# Reshaping a nanobody's loops against an MI domain-containing protein

The target was an MI domain-containing protein from Bilateria, and the sequence used may represent a single domain of it.

Target sequence: MFITTNVHVPQKNTEPIILEYLEHGDTGEAILAFDEIPFGSKRFMIPVIAVEIAMDHKPSHREMTSVLVSDLYGRVVTQKDIGRAFDMLLKNLSDLILDTPDAPTVLGNFIARAIADDCLPPKFVQSYKDKVECDHAR

Starting nanobody (VHH): QVQLVESGGGLVQAGGSLRLSCAASGSILDFFWMGWYRQAPGKERELVAAIFILVDKTYYADSVKGRFTISRDNAKNTVYLQMNSLKPEDTAVYYCAAQDVITGLQYWGQGTQVTVSS

A model of the two together, with the target as the first chain:
């Protein structure tokens, strides 16, 4: 049984890589940098942090962030990691709105782009729709 | 291609109530969020209330908390805004808006005027 020894890889390790990527646009460098960090089970936090940073940045940086998420898929993060990331962002939306009033639209754009780029399966949306229909069936 | 049609606006005295309706031409379960913006003359459009359909949560701007209630009827593909204890500063054009979860496209209604007289 292999046990990951670094379950606390911090947001601090990811944020500098994202900020450097937004400055220079080099996804290859970002991928190499992420590969050197032992994230363990926390790889899903990479898209979380990337999207949170992008919300405080201009639209061109938000486009760059969608490109990064697509380029990380299959190399640094799995489809499951991306789904977990958007689950967490959705759950935190109330807090995101406090700092970014248009957070609902921005997050919706990221989700739609991830589906269009095949990083997030359409069933991600369907599972939420099934739950909502079940909870409100009256 | 989705159409949003608002209704229920009008003139009301301060302290009164109105209920706005927004009927969608398709299923509201296809939306990430659906809600209401308002714009008074000379002011920027502001988000008033929203339902985040995928997570079944609501949002209210501080200026309307406790007075306005957003709700939905999935069978009628309609979202409602119950506006109570209306104040002259609530006077604005109210717009229904939604965002499709798959395409990311935003849809807007034509707007409905709400005027609160003192």
């Amino acid at each position: 049984m292999f046990i990951t020894t670094n379950v606390h890889v911090p947001q601090k390790n990811t944020e500098p890589i994202i900020l450097e990527y937004l400055e220079h646009g080099d996804t290859g460098e970002a991928i190499l940098a992420f590969d050197e960090i032992p994230f363990g089970s926390k790889r899903f936090m990479i898209p979380v942090i990337a999207v949170e940073i992008a919300m405080d940045h201009k639209p061109s940086h938000r486009e760059m962030t969608s490109v990064l998420v697509s380029d990380l898929y299959g190399r640094v993060v799995t489809q499951k990691d991306i789904g977990r990331a958007f689950d967490m962002l959705l759950k935190n939306l109330s807090d995101l709105i406090l700092d970014t009033p248009d957070a609902p639209t921005v997050l919706g754009n990221f989700i739609a782009r991830a589906i269009a780029d095949d990083c997030l399966p359409p069933k991600f949306v369907q599972s939420y729709k099934d739950k909502v229909e079940c909870d409100h069936a009256r | 291609q989705v159409q949003l049609v608002e209704s229920g606006g009008g003139l009301v005295q301060a302290g009164g109530s109105l209920r706005l309706s927004c009927a969608a031409s398709g299923s509201i379960l296809d939306f990430f969020w659906m809600g209401w913006y308002r714009q008074a003359p000379g002011k920027e459009r502001e988000l008033v209330a929203a339902i985040f359909i995928l997570v079944d949560k609501t949002y209210y701007a501080d200026s309307v908390k406790g007075r306005f209630t957003i709700s939905r009827d999935n069978a009628k593909n309609t979202v409602y805004l119950q506006m109570n204890s209306l104040k002259p500063e609530d006077t604005a054009v109210y717009y229904c808006a939604a965002q499709d979860v798959i395409t990311g496209l935003q849809y807007w209604g034509q707007g409905t005027q709400v005027t609160v007289s003192s």

The site lay on the target's helices, where hydrophobic residues such as Leu90, Ile97, Pro104 and Val125 accompanied the polar Thr105, Asn109 and Lys129. Numbering is sequential along each chain and follows no antibody scheme.

All structures were modelled, and every effect on binding was judged computationally from the predicted interface, not measured. Each variant was built on and compared with the reference, the best design up to that point.

## 1. L29V/G104A

Binder Leu29, in CDR1, rested against target Glu133, while Gly104, in CDR3, grazed target Asn109 and Ala112. The variant ranked about level with the reference, so neither replacement was kept. Val29 only brushed target Lys129, and Ala104 settled against Asn109. Either both changes mattered little or their effects cancelled.

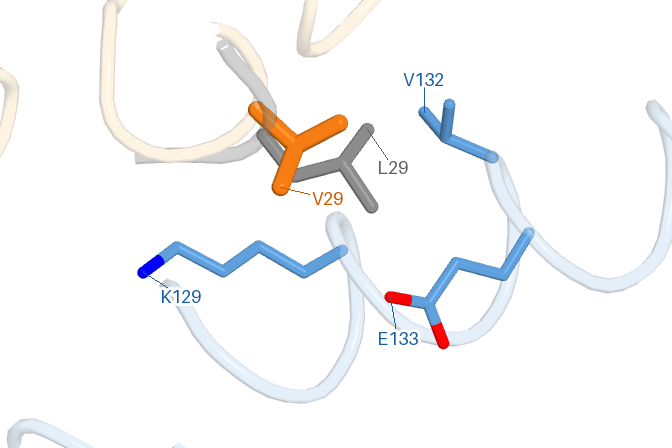
L29V is shown with the old side chain in gray, the new one in orange, and target Lys129, Val132 and Glu133 in blue. In every panel, a dashed line is a polar contact in that particular model; only those that persist from model to model count as bonds in the text.

## 2. D100L

Asp100, in the binder's CDR3, had no consistent contact with the target. Leucine there was computed to be highly favorable, and the variant became the reference. Leu100 found no steady partner either, so contacts did not explain the gain. Removing a charge near the interface or altering the loop's preferred shape may have contributed.

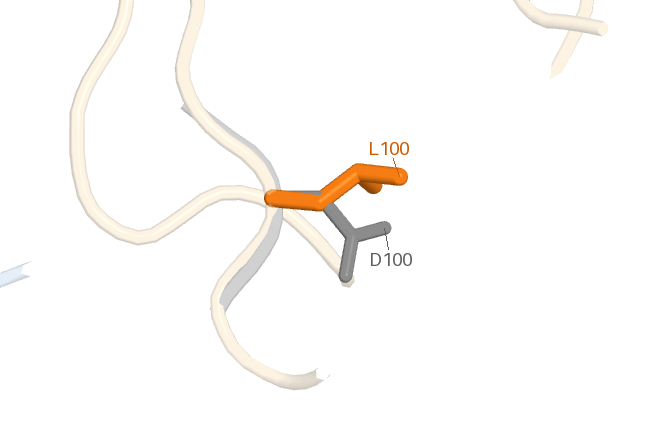
D100L is shown with no target residue near enough to be drawn.

## 3. Y59F/G104P

Binder Tyr59, in CDR2, leaned on target Ile97, and binder Gly104 lightly touched target Gly108, Asn109 and Ala112. The pair ranked far worse and was dropped. Phe59 still met Ile97, and the new proline skimmed Asn109 and Ala112. Binder Lys57 gained a hydrogen bond to the backbone of target Lys91, but binder Gln99 lost its hydrogen bond to the target's Thr105 backbone and its contact with Gly108. Rigid proline may have distorted CDR3, although the missing tyrosine hydroxyl could also have mattered.

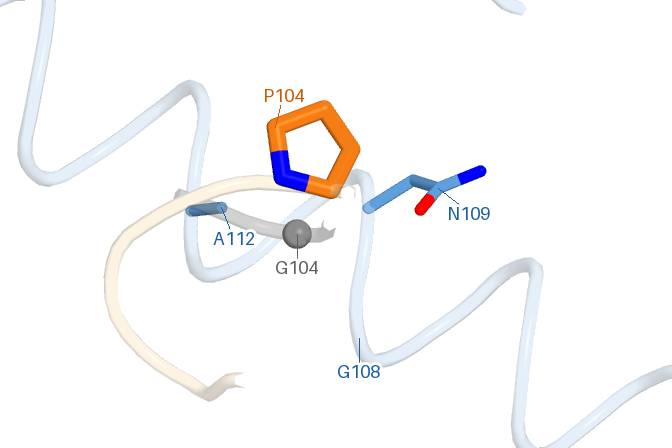
G104P is shown beside target Gly108, Asn109 and Ala112.

## 4. L29M/L105Q

Binder Leu29 lay against target Glu133, whereas Leu105, in CDR3, had no lasting target contact. Together the replacements were expected to help, and both were carried forward. The longer, flexible Met29 lay against target Val132, while Gln105 remained without a partner. The gain could have come from that new packing or from a more polar surface at binder position 105.

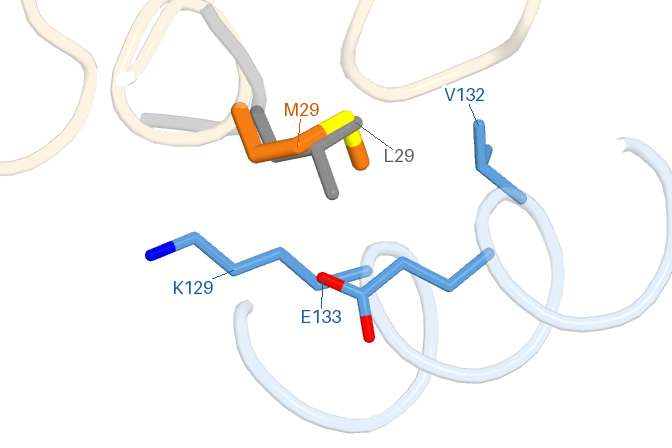
L29M is shown with target Lys129, Val132 and Glu133.

## 5. F32Y/F52Y

Phe32, in CDR1, nestled among target Leu90, Pro104, Leu107 and Gly108, and Phe52, in CDR2, covered target Leu93, Ile97 and Pro104. Adding a hydroxyl to each ring was computed to be strongly unfavorable, and the reference stood. Tyr52 kept the same partners, but Tyr32 no longer reached Leu107. Binder Asp56 and Arg72 also lost hydrogen bonds to target His136, despite some new packing nearby. Burying a hydroxyl among hydrophobic residues was a plausible cost at either position.

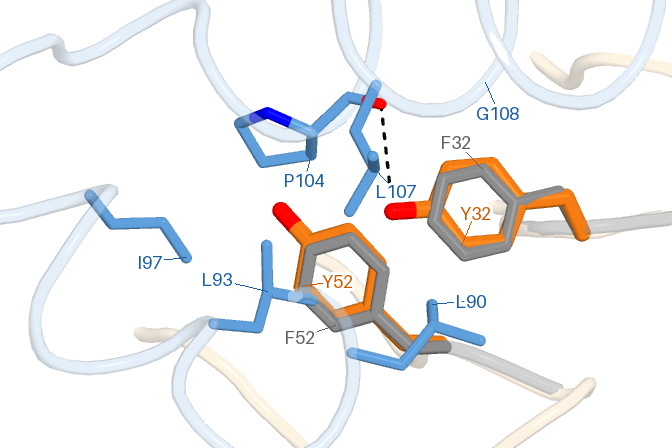
F32Y/F52Y is shown among target Leu90, Leu93, Ile97, Pro104, Leu107 and Gly108.

## 6. F32T/L54H

Binder Phe32 occupied the patch around target Leu90 and Pro104, and Leu54, in CDR2, touched target Tyr128. This variant ranked worse and was set aside. Thr32 retained only target Gly108, and the nanobody shifted, with His54 forming a backbone-to-backbone hydrogen bond to target Lys123. Binder Leu47 moved onto target Ile97 and Pro104, but the salt bridge from binder Asp30 to target Lys129 was among the losses. The new position apparently did not repay what it cost.

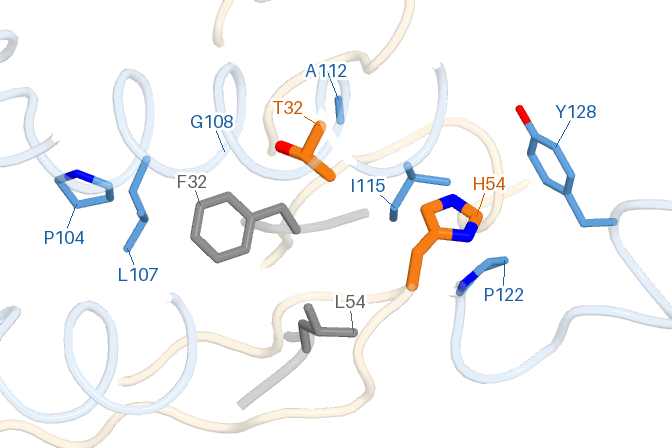
F32T/L54H is shown with target Pro104, Leu107, Gly108, Ala112, Ile115, Pro122 and Tyr128.

## 7. L54F/D56H

In CDR2, Leu54 contacted target Tyr128, and Asp56 touched and hydrogen-bonded to target His136. Replacing both was expected to hurt considerably, so neither change was retained. Yet Phe54 spread across target Leu90, Val125 and Tyr128, while His56 met target Val132 and hydrogen-bonded to Asp135. Crowding by the larger ring or loss of the aspartate's interaction may have outweighed the broader contact.

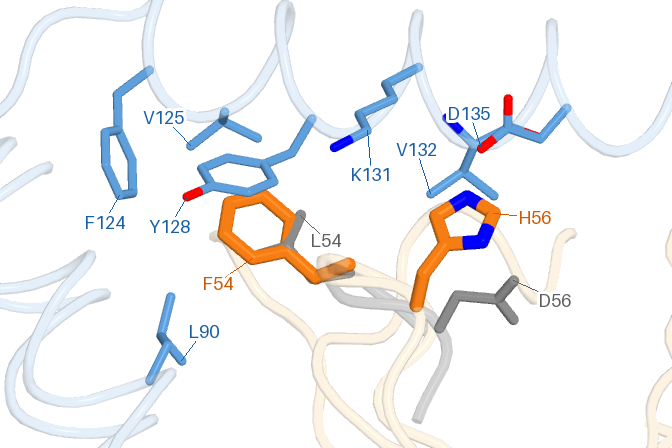
L54F/D56H is shown with target Leu90, Phe124, Val125, Tyr128, Lys131, Val132 and Asp135.

## 8. Q99Y/T103F

In CDR3, Gln99 lay over target Gly108 and hydrogen-bonded to Asn109 and the Thr105 backbone, while binder Thr103 just reached target Ala112. The aromatic pair ranked far below the reference and was discarded. Tyr99 covered the same stretch and formed hydrogen bonds of its own, though none to Thr105, and Phe103 had no stable partner. Binder Phe32 lost contact with target Pro104, suggesting that the added bulk disturbed neighboring packing.

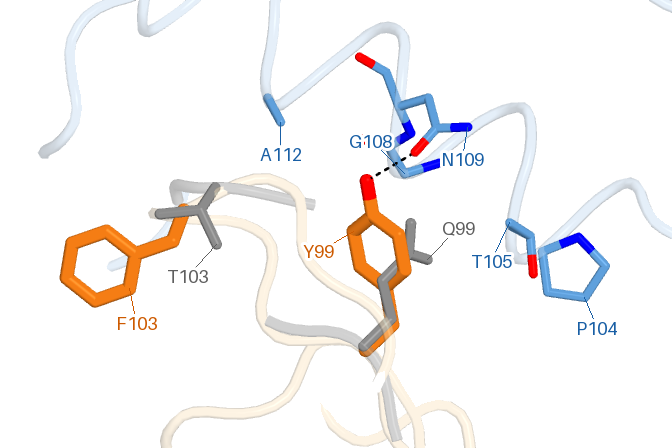
Q99Y/T103F is shown with target Pro104, Thr105, Gly108, Asn109 and Ala112.

## 9. D30N/T103S

Asp30, in CDR1, formed a salt bridge with target Lys129, and binder Thr103 skimmed target Ala112. The computed effect was very unfavorable, leaving the reference unchanged. Ser103 touched Ala112 as faintly as before, whereas Asn30 held Lys129 through a hydrogen bond alone. Loss of the charge pairing was the likelier cause, although it was not tested separately.

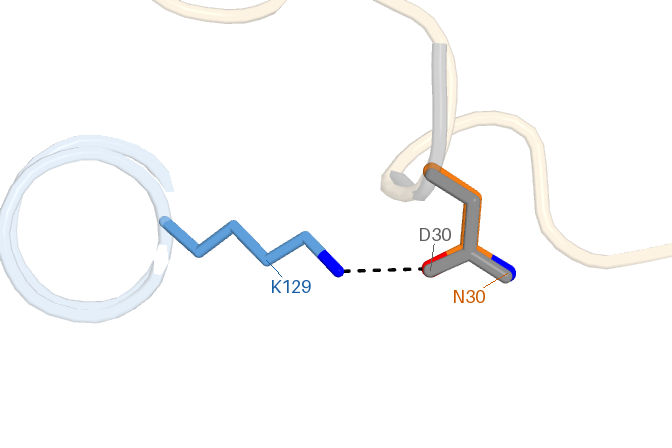
D30N is shown with target Lys129.

## 10. M29V/W33L

In CDR1, Met29 rested on target Val132 and Trp33 on target Pro104. With both side chains shortened, the design ranked far worse and was not kept. The nanobody could not be placed reliably, so its new contacts were unknown. Because valine at position 29 had been tolerated in variant 1, suspicion fell mainly on the loss of the broad tryptophan ring.

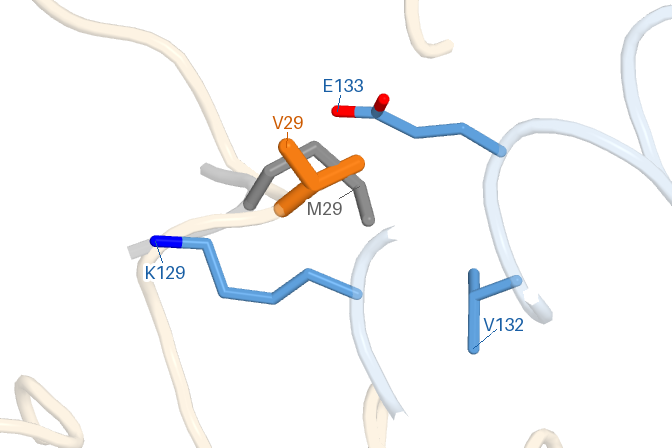
M29V is shown with target Lys129, Val132 and Glu133.

## 11. F32H/I102L

Binder Phe32 sat against target Leu90, Pro104, Leu107 and Gly108, and Ile102, in CDR3, against target Val125. This combination ranked better and became the reference. His32 hydrogen-bonded to the backbone of target Pro104, and Leu102 reached target Ile115. Binder Leu54 and Tyr59 picked up target Leu90 and Ser94, respectively, while binder Phe52 released Ile97. Histidine may have suited the site by combining a flat ring with a well-placed hydrogen-bond donor, but the repacked leucine could equally have supplied the gain.

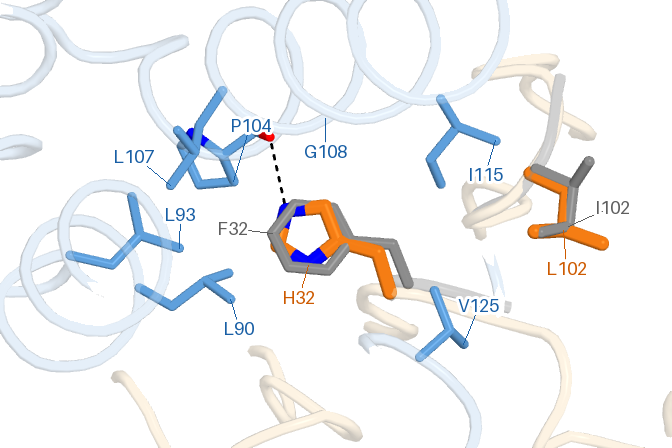
F32H/I102L is shown with target Leu90, Leu93, Pro104, Leu107, Gly108, Ile115 and Val125.

## 12. F52I

Binder Phe52 now bridged target Leu93 and Pro104. Isoleucine in its place was expected to hurt greatly, so phenylalanine stayed. Ile52 touched only Leu93, and binder Tyr59 lost target Ser94. This single replacement suggested that hydrophobicity was not enough here without the ring's reach and shape.

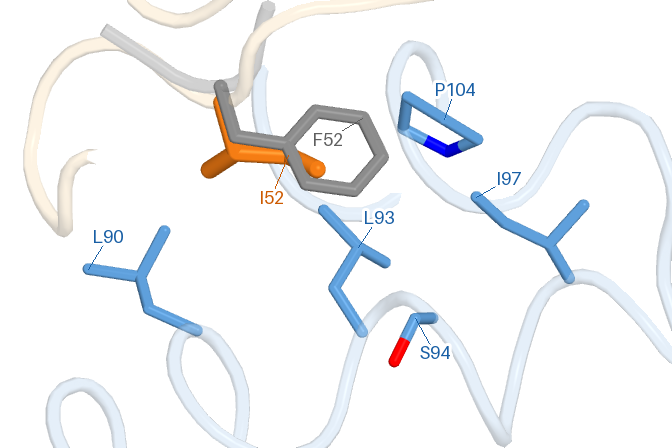
F52I is shown with target Leu90, Leu93, Ser94, Ile97 and Pro104.

## 13. H32N/Y59M

Binder His32 hydrogen-bonded to the target's Pro104 backbone, and binder Tyr59 lay along target Ser94 and Ile97. The pair was computed to be highly unfavorable and was rejected. No dependable model of the complex emerged. Both replacements removed a ring, which may have loosened the fit, but their effects could not be separated.

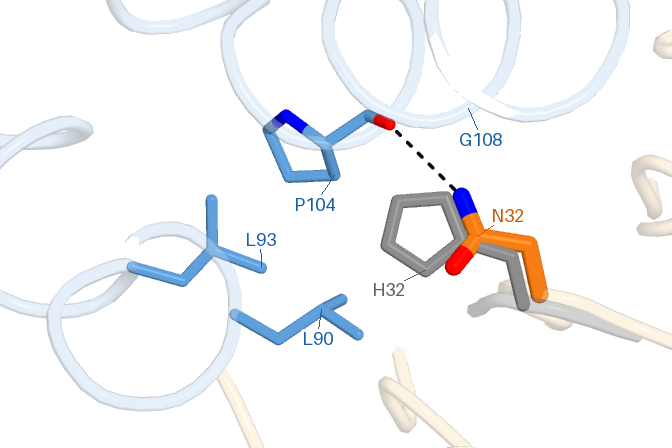
H32N is shown with target Leu90, Leu93, Pro104 and Gly108.

## 14. Y59L/V101Y

Binder Tyr59 contacted target Ser94 and Ile97, while Val101, in CDR3, touched target Val125. The variant ranked far worse, and the reference was retained. Its position on the target was too uncertain for contacts to explain the result. Tyrosine may have been too bulky at position 101, or leucine too short at 59.

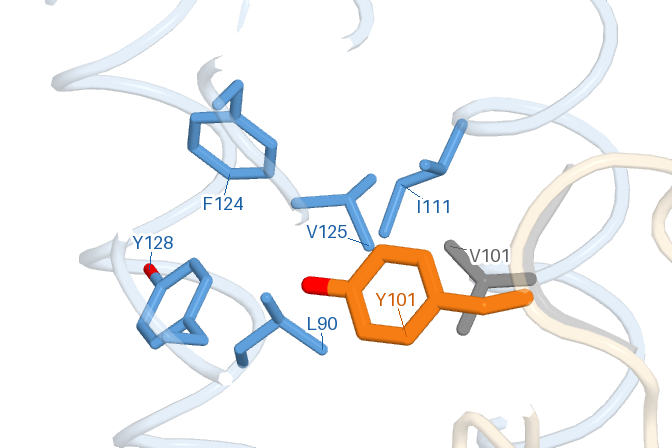
V101Y is shown laid onto the earlier design's pose, with target Leu90, Ile111, Phe124, Val125 and Tyr128.

## 15. M29L

Binder Met29, which touched target Val132, was returned to the original leucine. The change was computed to be roughly neutral, and methionine was kept. Leu29 again lay against target Glu133. This tolerance hinted that L105Q had driven the gain in variant 4, although the surrounding sequence had since changed.

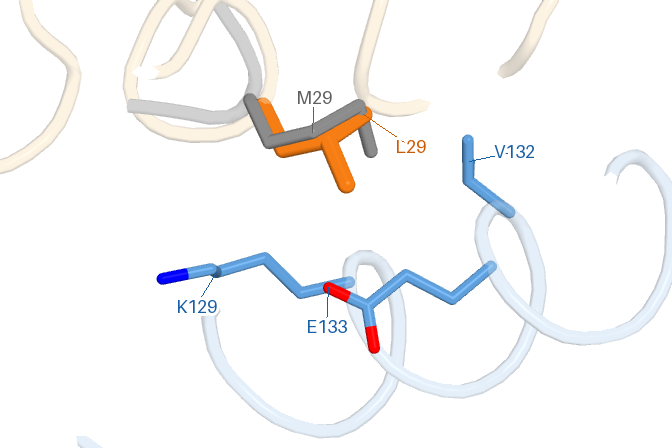
M29L is shown with target Lys129, Val132 and Glu133.

## The resulting design

The best design was variant 11, which carried L29M/F32H/D100L/I102L/L105Q. It ranked far better than the starting nanobody, and its interface was predicted with confidence.

Final sequence: QVQLVESGGGLVQAGGSLRLSCAASGSIMDFHWMGWYRQAPGKERELVAAIFILVDKTYYADSVKGRFTISRDNAKNTVYLQMNSLKPEDTAVYYCAAQLVLTGQQYWGQGTQVTVSS

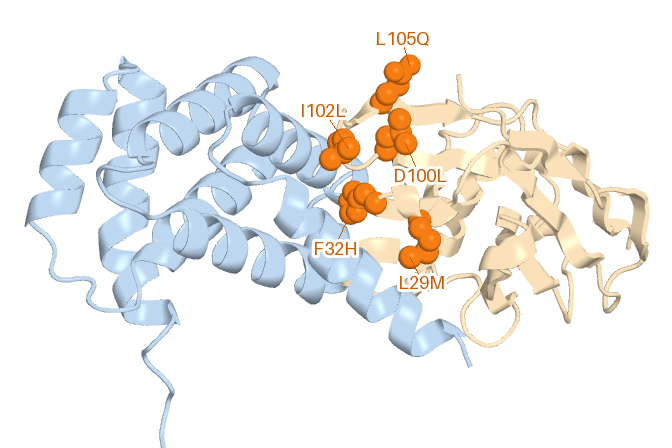
The whole final complex is shown with the target in pale blue, the binder in pale orange, and side chains that differ from the start as orange spheres.

## What this target wants from a binder

The predictions favored hydrophobic cover over the target's helices. Binder Trp33, Phe52 and Tyr59 laid aromatic rings across target Leu93, Ile97 and Pro104, with the clearest evidence for phenylalanine at 52. The aliphatic binder residues Leu54, Val55, Val101 and Leu102 covered target Leu90, Ile115, Val125 and Tyr128.

The favored polar contacts came from an acidic residue at binder position 30 facing target Lys129, histidine at 32 facing the Pro104 backbone, and glutamines at 99 and 106 along the helix bearing Thr105 and Asn109. Val55 and Gln106 were never varied. Leucine was strongly preferred to aspartate at binder position 100 despite making no steady contact, while position 29 accepted leucine or methionine.

The predictions argued against replacing the ring at 52 with isoleucine. Paired replacements also warned, less conclusively, against neutralizing Asp30, removing the rings at 32, 33 or 59, placing tyrosines at 32 and 52, putting proline at binder position 104, and adding aromatic bulk at 54, 99 or 101.